The target was the epsilon subunit of F0F1 ATP synthase from a Hyphomicrobiales bacterium, and the binder was a nanobody. Every statement about binding here, like every structure, came from computation rather than experiment.

Target sequence: MASFPFELVSPERLVVSEEADEVTVPGIEGEFTVLAGHAPFITVLRPGIVTARSGSNARRYYVRGGFAEVNPTGLTILADLALPVEELNDARFATEIAAAEHAISLAHDDESRAKAQQQLAWIKDLQALVVPHHVHASH

Starting nanobody: QVQLQESGGGLVQAGGSLRLSCVASGRIDDSDYMVWFRQAPGKERKFVAAIRGTSTVYAESVKGRFTISRDNAKNTVHLQMNSLKPEDTAVYYCHSLSIDTLKQYWGKGTQVTVSS

This is the structural model for those sequences.
Amino acid sequence: MASFPFELVSPERLVVSEEADEVTVPGIEGEFTVLAGHAPFITVLRPGIVTARSGSNARRYYVRGGFAEVNPTGLTILADLALPVEELNDARFATEIAAAEHAISLAHDDESRAKAQQQLAWIKDLQALVVPHHVHASH
Amino acid sequence: QVQLQESGGGLVQAGGSLRLSCVASGRIDDSDYMVWFRQAPGKERKFVAAIRGTSTVYAESVKGRFTISRDNAKNTVHLQMNSLKPEDTAVYYCHSLSIDTLKQYWGKGTQVTVSS
């Protein structure tokens, strides 16, 4: 399996810099997978999980905001927030959900409100996928 | 070593336009990302737009209203902001991500205030 450079960066840190065989990215238009030799591509991210595979290892990162670009030098992701999935918990999701709900309340027109509502929906879907078994009784 | 200086911020009424500029000193490779971020009071810094070579990308909240462009001869990046809304109010930061070194460089920011 051929590898390629993969960089994940946020405003305050270089989160990961490694060779990867395959990276799955949550693009705004849908999830896509990058392999060595992938055609050039650039997209905004939706909240989701970046999964980077190298050999038998897989590493998963929560990302929210920012963009991903594939080009001849590899895959670069610059995210507003990026952190290992192991750091996700109910408190983190509560913070993310509260921020998204607040953005809805601040929207000044129907288009901005709809986009903010979509953002909240993606975060809630991700919460259900990533931390469904950590909740003490969903009541 | 890269230094970034923003200009063009100010006060504008909703529906108005502003053009931000970011002048870089030092070497900026065409393969580096030049990025605009913004930060509203009490909020985290958020991506607005990026350019690398001829490739551009925009946050969904500004798509269709903002345009990023680059003047390589003057080592300058611009952000044309049209149809401004009160939620666009923020300090706008110019940012450079060097692909070779993975170093990030930041300007000091320029205030944009959109009154309703």

The site lay mainly on the target's strands, where hydrophobic Val9, Ile42, Phe67 and Leu78 were accompanied by charged Arg64 and Glu69, and extended to a helix and loop around His108. The nanobody met it with all three CDRs and its framework. Numbering ran sequentially along each chain, not by an antibody scheme, and swaps always refer to the nanobody.

## Variant 1: Val57Pro, Leu102Gly, Gln104Arg

In CDR2, Val57 rested on target Ile42, Thr43, Val44 and Phe67. In CDR3, Leu102 lay against target Glu7 and Leu14, while Gln104 touched target Val9 and hydrogen-bonded to the Ser10 backbone. Computed binding went down. Pro57 kept Ile42 and Phe67, and Arg104 bonded to the target backbone, but Gly102 made no lasting contact and binder Arg52 lost its salt bridge to target Glu69. Either loss may have mattered.

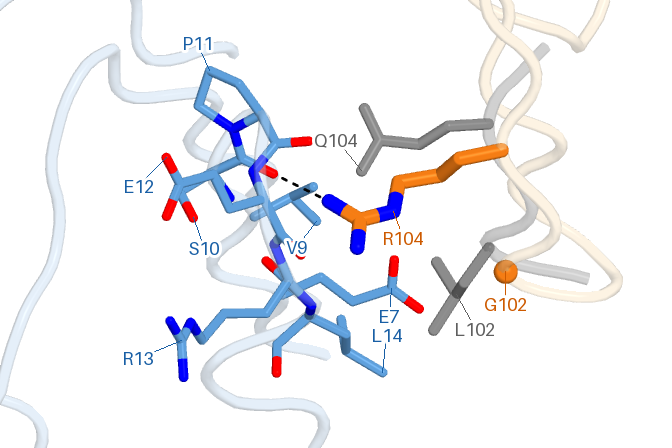
Gln104Arg and Leu102Gly near target Glu7, Ser10, Arg13 and Leu14, with old side chains gray, new ones orange and target residues blue. These views use one predicted model apiece and draw its polar contacts as dashes; the description keeps to bonds found in a majority of the models.

## Variant 2: Tyr58Thr, Leu102Tyr

Tyr58 in CDR2 grazed target Val44, and Leu102 contacted target Glu7 and Leu14. The variant underperformed heavily in silico. Thr58 still grazed Val44, and Tyr102 kept both partners while adding a hydrogen bond to Glu7, so the contacts did not explain the drop.

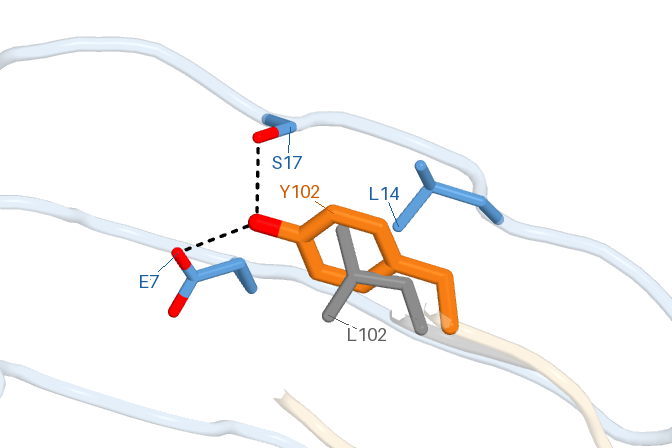
Leu102Tyr beside target Glu7, Leu14 and Ser17.

## Variant 3: Tyr58Asn, Leu97Ala

Tyr58 lay at the edge of target Val44, and Leu97 in CDR3 leaned on target Val9. By the model, this variant was far less likely to bind. It could not be placed reliably, perhaps because alanine was too short to cover Val9 or because Tyr58 supported the nanobody's own structure.

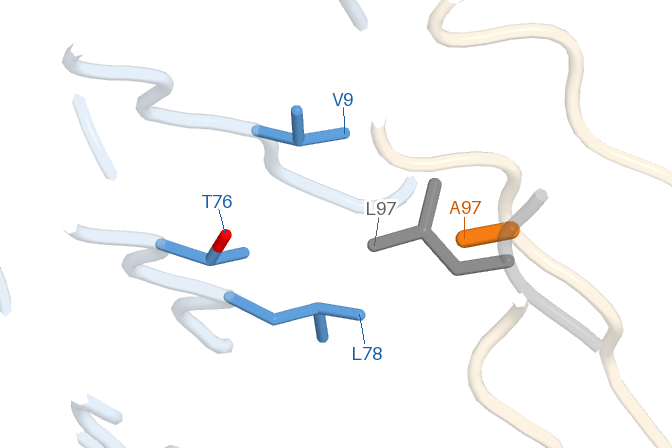
Leu97Ala with target Val9, Thr76 and Leu78.

## Variant 4: Tyr33Thr, Val57Thr

Tyr33 in CDR1 lay across target Phe67, Glu69 and Thr76 and hydrogen-bonded to Glu69, while Val57 sat by target Ile42 and Phe67. The pair was predicted to be strongly deleterious. No dependable complex emerged. Threonine probably lacked tyrosine's reach at 33, and at 57 it brought a hydroxyl to a greasy surface.

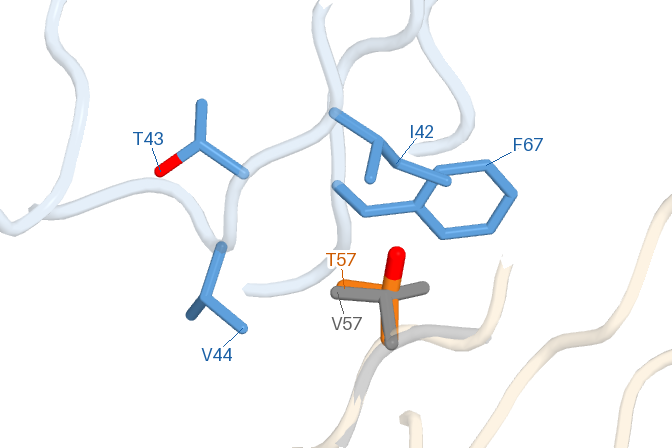
Val57Thr, laid onto the earlier pose, with target Ile42, Thr43, Val44 and Phe67.

## Variant 5: Asp29Leu, Lys103Arg

Neither Asp29 in CDR1 nor Lys103 in CDR3 had a lasting target contact. Computed binding went up, and this variant became the running best. The new side chains also stayed clear of the target, and Val57 lost touch with target Val44. The contacts left the gain unexplained, though loop shape or reduced negative charge may have contributed.

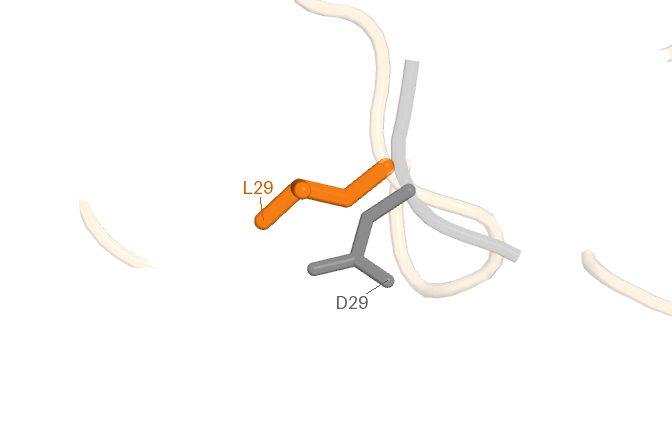
Asp29Leu, with no target residue close enough to draw.

## Variant 6: Thr56Pro, Gln104Glu

Thr56 in CDR2 brushed target Ile42. Gln104 now touched target Val9 and Pro11 and bonded to the backbone of Ser10 and Arg13. The variant fell far below the running best in silico, with no reliable placement. Glutamate cannot donate hydrogen bonds to backbone carbonyls as glutamine can, and proline may have distorted CDR2.

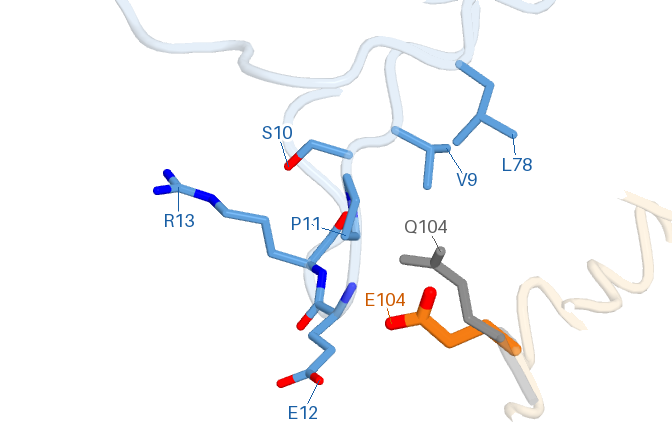
Gln104Glu, laid onto the earlier pose, beside target Val9 through Arg13.

## Variant 7: Tyr33Ser, Tyr58Trp, Leu97Val

Tyr33 covered target Phe67 and bonded to Glu69, Tyr58 skimmed target Val44, and Leu97 met target Val9. Computed binding dropped sharply, and the docking became uncertain. Shortening the side chains at 33 and 97 plausibly removed cover from the target's strands, although Trp58 could have shared the blame.

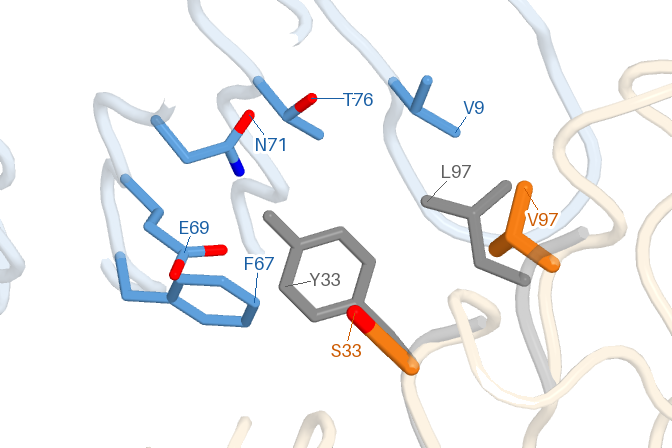
Tyr33Ser and Leu97Val, laid onto the earlier pose, with target Val9, Phe67, Glu69 and Thr76.

## Variant 8: Ser55Asn, Thr56Ile

These CDR2 neighbours made only glancing contact, Ser55 with target Glu69 and Thr56 with target Ile42. The model rated the variant less likely to bind. Asn55 formed a hydrogen bond to Glu69, while Ile56 had no persistent partner. These small shifts offered no clear reason for the decline.

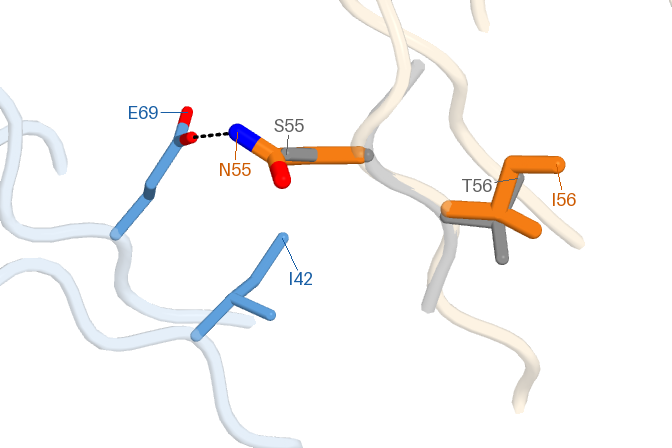
Ser55Asn and Thr56Ile near target Ile42 and Glu69.

## Variant 9: Thr56Ile, Val57Ala, Ile99Leu

Thr56 brushed target Ile42, Val57 rested on target Ile42 and Phe67, and Ile99 in CDR3 only just reached target Thr76. The variant outperformed the running best in silico and replaced it. Ile56 remained marginal, Ala57 kept both of valine's partners, and Leu99 settled against Thr76. A better fit at 57 or 99 may have helped, but neither was tested alone.

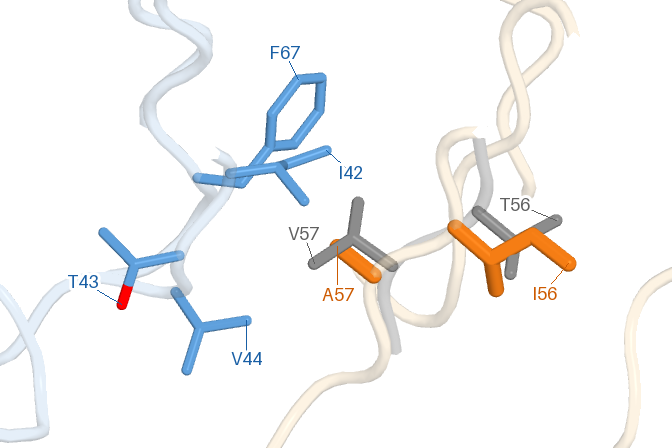
Val57Ala and Thr56Ile with target Ile42, Thr43, Val44 and Phe67.

## Variant 10: Tyr33Asn, Ile56Lys, Gln104Val

Tyr33 spanned target Phe67, Glu69 and Thr76, Ile56 grazed target Ile42, and Gln104 touched target Val9 and bonded to the Ser10 backbone. Together the swaps were predicted to be highly deleterious. The model found no convincing arrangement, possibly because both the aromatic ring at 33 and the hydrogen-bonding amide at 104 were gone.

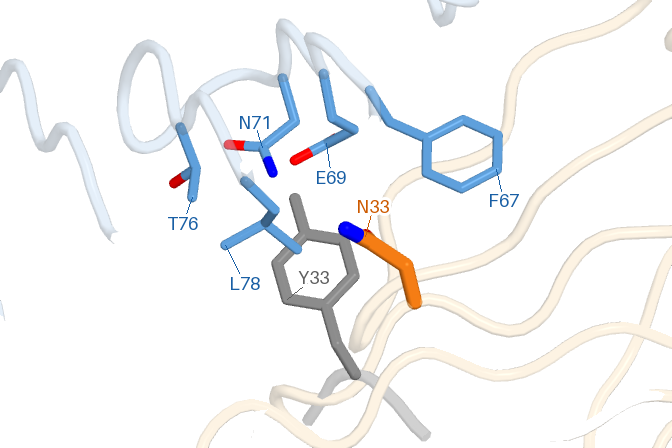
Tyr33Asn with target Phe67, Glu69, Asn71 and Thr76.

## Variant 11: Arg52Gln, Ala57Leu

Arg52 in CDR2 formed a salt bridge with target Glu69, and Ala57 sat against target Ile42 and Phe67. Computed binding went down steeply, leaving the complex poorly defined. Neutral glutamine could not replace the charge pairing, and leucine may have crowded a space that accommodated alanine or valine.

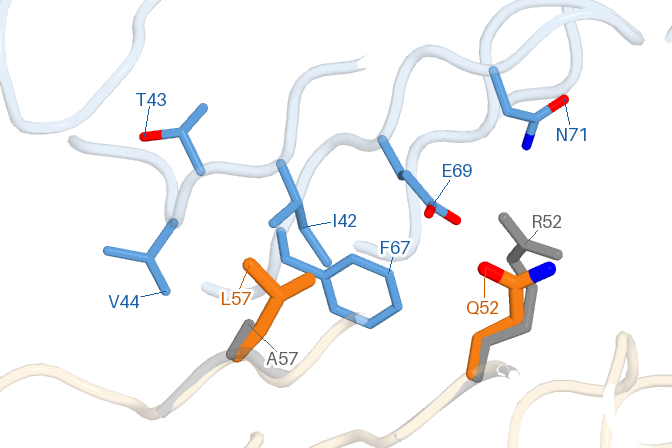
Ala57Leu and Arg52Gln, laid onto the earlier pose, with target Ile42, Phe67 and Glu69.

## Variant 12: Asp30Gly, Ser55Asn

Asp30 in CDR1 had no regular target partner, while Ser55 by now hydrogen-bonded to target Glu69. The pair was predicted to be beneficial and was carried forward. Gly30 made no lasting contact, and Asn55 kept the bond while also reaching target Ile42. Binder Tyr33 gained a hydrogen bond to target Asn71, and Leu99 moved from target Thr76 to Asn71 and Thr73. Since Ser55Asn had also been part of the decline in variant 8, the gain may have depended on its new neighbours or on Gly30 relaxing CDR1.

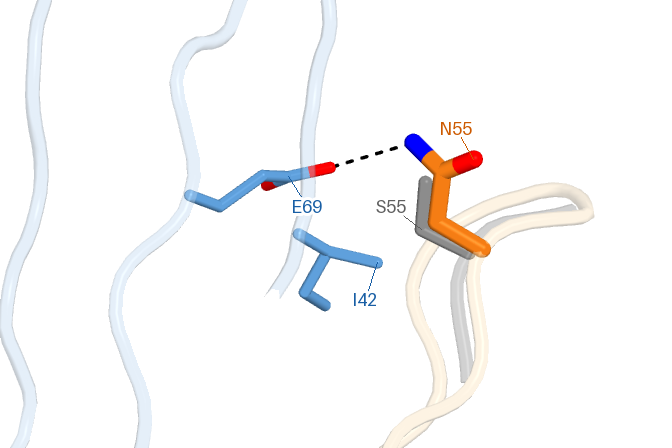
Ser55Asn with target Ile42 and Glu69.

## Variant 13: Val35Ile, Arg52Asn, Tyr58Pro

Val35 in CDR1 touched target Leu78, Arg52 paired with target Glu69, and Tyr58 skimmed target Val44. By the model, binding became much less likely, and no trustworthy pose was found. Losing the salt bridge was one plausible cause, alongside extra bulk at 35 and proline's restriction of the backbone.

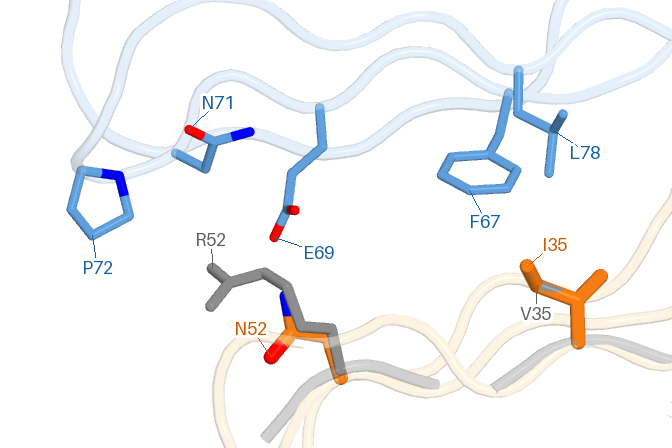
Arg52Asn and Val35Ile, laid onto the earlier pose, with target Phe67, Glu69 and Leu78.

## Variant 14: Asn55Asp, Leu97Ile, Leu102Val

Asn55 contacted target Ile42 and Glu69, Leu97 met target Val9, and Leu102 lay on target Glu7 and Leu14. The variant underperformed by a wide margin in silico. It docked differently, with Ile97 on target Val44 and Phe67, Val102 on Val44, and Asp55 by target Pro11 and the like-charged Asp80. Repulsion between Asp55 and Glu69 may have disfavoured the original pose, as may the reshaped CDR3 side chains.

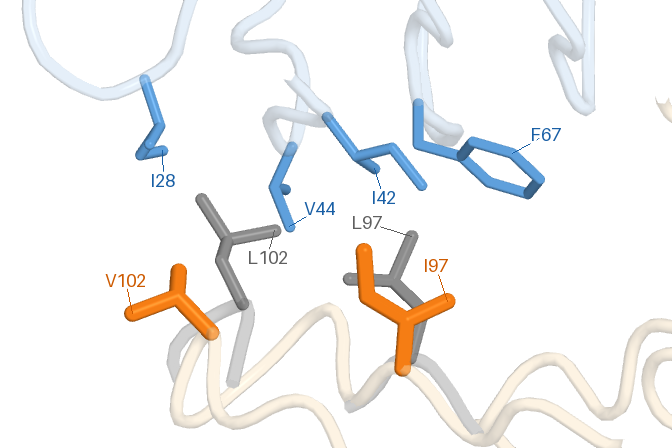
Leu102Val and Leu97Ile, with the old binder laid onto the new pose, near target Ile28, Ile42, Val44 and Phe67.

## Variant 15: Tyr33Asn, Val35Phe

Tyr33 lay over target Phe67 and Thr76 and bonded to Glu69 and Asn71, while Val35 touched target Leu78. A large fall in computed binding followed, and the nanobody's position was unresolved. Asparagine was probably too small to stand in for tyrosine, and phenylalanine may have been too large beside Leu78.

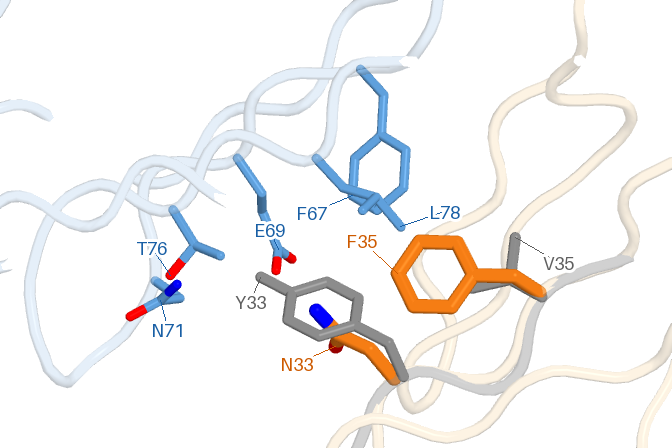
Tyr33Asn and Val35Phe, laid onto the earlier pose, with target Phe67, Glu69 and Leu78.

## Variant 16: Arg52Leu, Ile56Gly, Tyr58Pro

Arg52 held the salt bridge to target Glu69, while Ile56 and Tyr58 lightly touched target Ile42 and Val44, respectively. The model judged this combination severely deleterious and could not settle on a complex. Leucine offered Glu69 no countercharge, and glycine and proline may have reshaped CDR2.

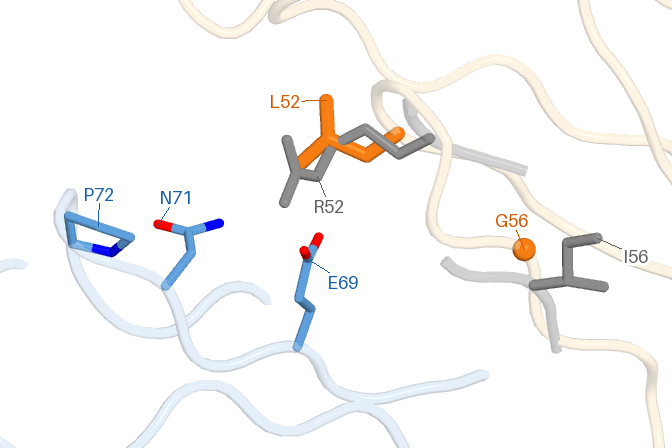
Arg52Leu and Ile56Gly near target Glu69, Asn71 and Pro72.

## Variant 17: Arg52Trp, Gln104Ile

Arg52 paired with target Glu69, and Gln104 lay on target Val9 and Pro11, bonding to the backbone of Ser10 and Glu12. This variant was far less likely to bind, by the model, and its orientation was uncertain. Hydrophobic replacements at both positions probably left polar target groups without suitable partners.

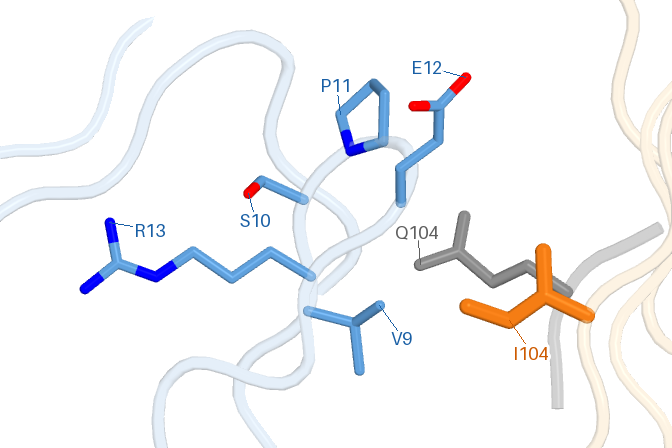
Gln104Ile, laid onto the earlier pose, beside target Val9 through Arg13.

## What the predictions favoured

The best design overall was variant 12, which carried Asp29Leu, Asp30Gly, Ser55Asn, Thr56Ile, Val57Ala, Ile99Leu and Lys103Arg. It far outperformed the start in silico, with a confidently modelled interface.

Final nanobody: QVQLQESGGGLVQAGGSLRLSCVASGRILGSDYMVWFRQAPGKERKFVAAIRGTNIAYAESVKGRFTISRDNAKNTVHLQMNSLKPEDTAVYYCHSLSLDTLRQYWGKGTQVTVSS

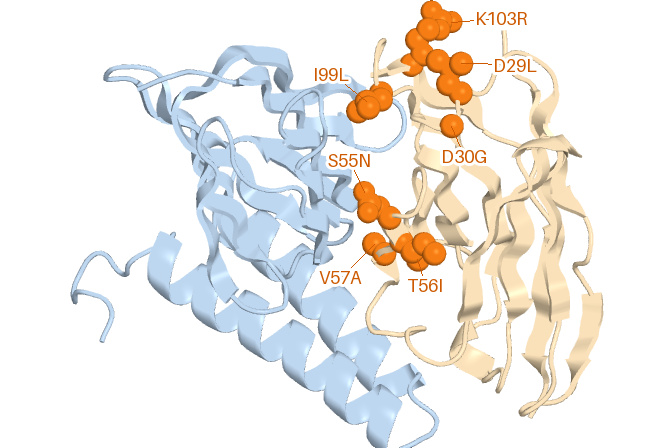
The final complex, with the target pale blue, the binder pale orange and side chains differing from the start as orange spheres.

Because swaps always came in groups, the preferences at single positions remained inferences. The predictions favoured surrounding target Glu69 with the aromatic hydroxyl of Tyr33, the positive charge of Arg52 and a neutral hydrogen-bonding residue such as Asn55. They favoured compact nonpolar side chains at 35 and 57, against target Leu78 and Ile42, leucines at 97, 99 and 102, and glutamine at 104 to engage the target backbone around Ser10.

The unaltered framework supplied the rest. Phe37, Phe47 and Trp106 covered target Pro11, Phe67 and Leu78, while Glu44, Arg45 and Lys85 formed salt bridges with target Arg64, Glu12 and Asp109, respectively.

The changes to avoid, by these predictions, were shrinking Tyr33, removing the charge at 52, adding bulk at 35 or 57, and placing acids at 55 or 104. Every variant that replaced Tyr58 also fared far worse in the model, despite that residue's slight contact with the target.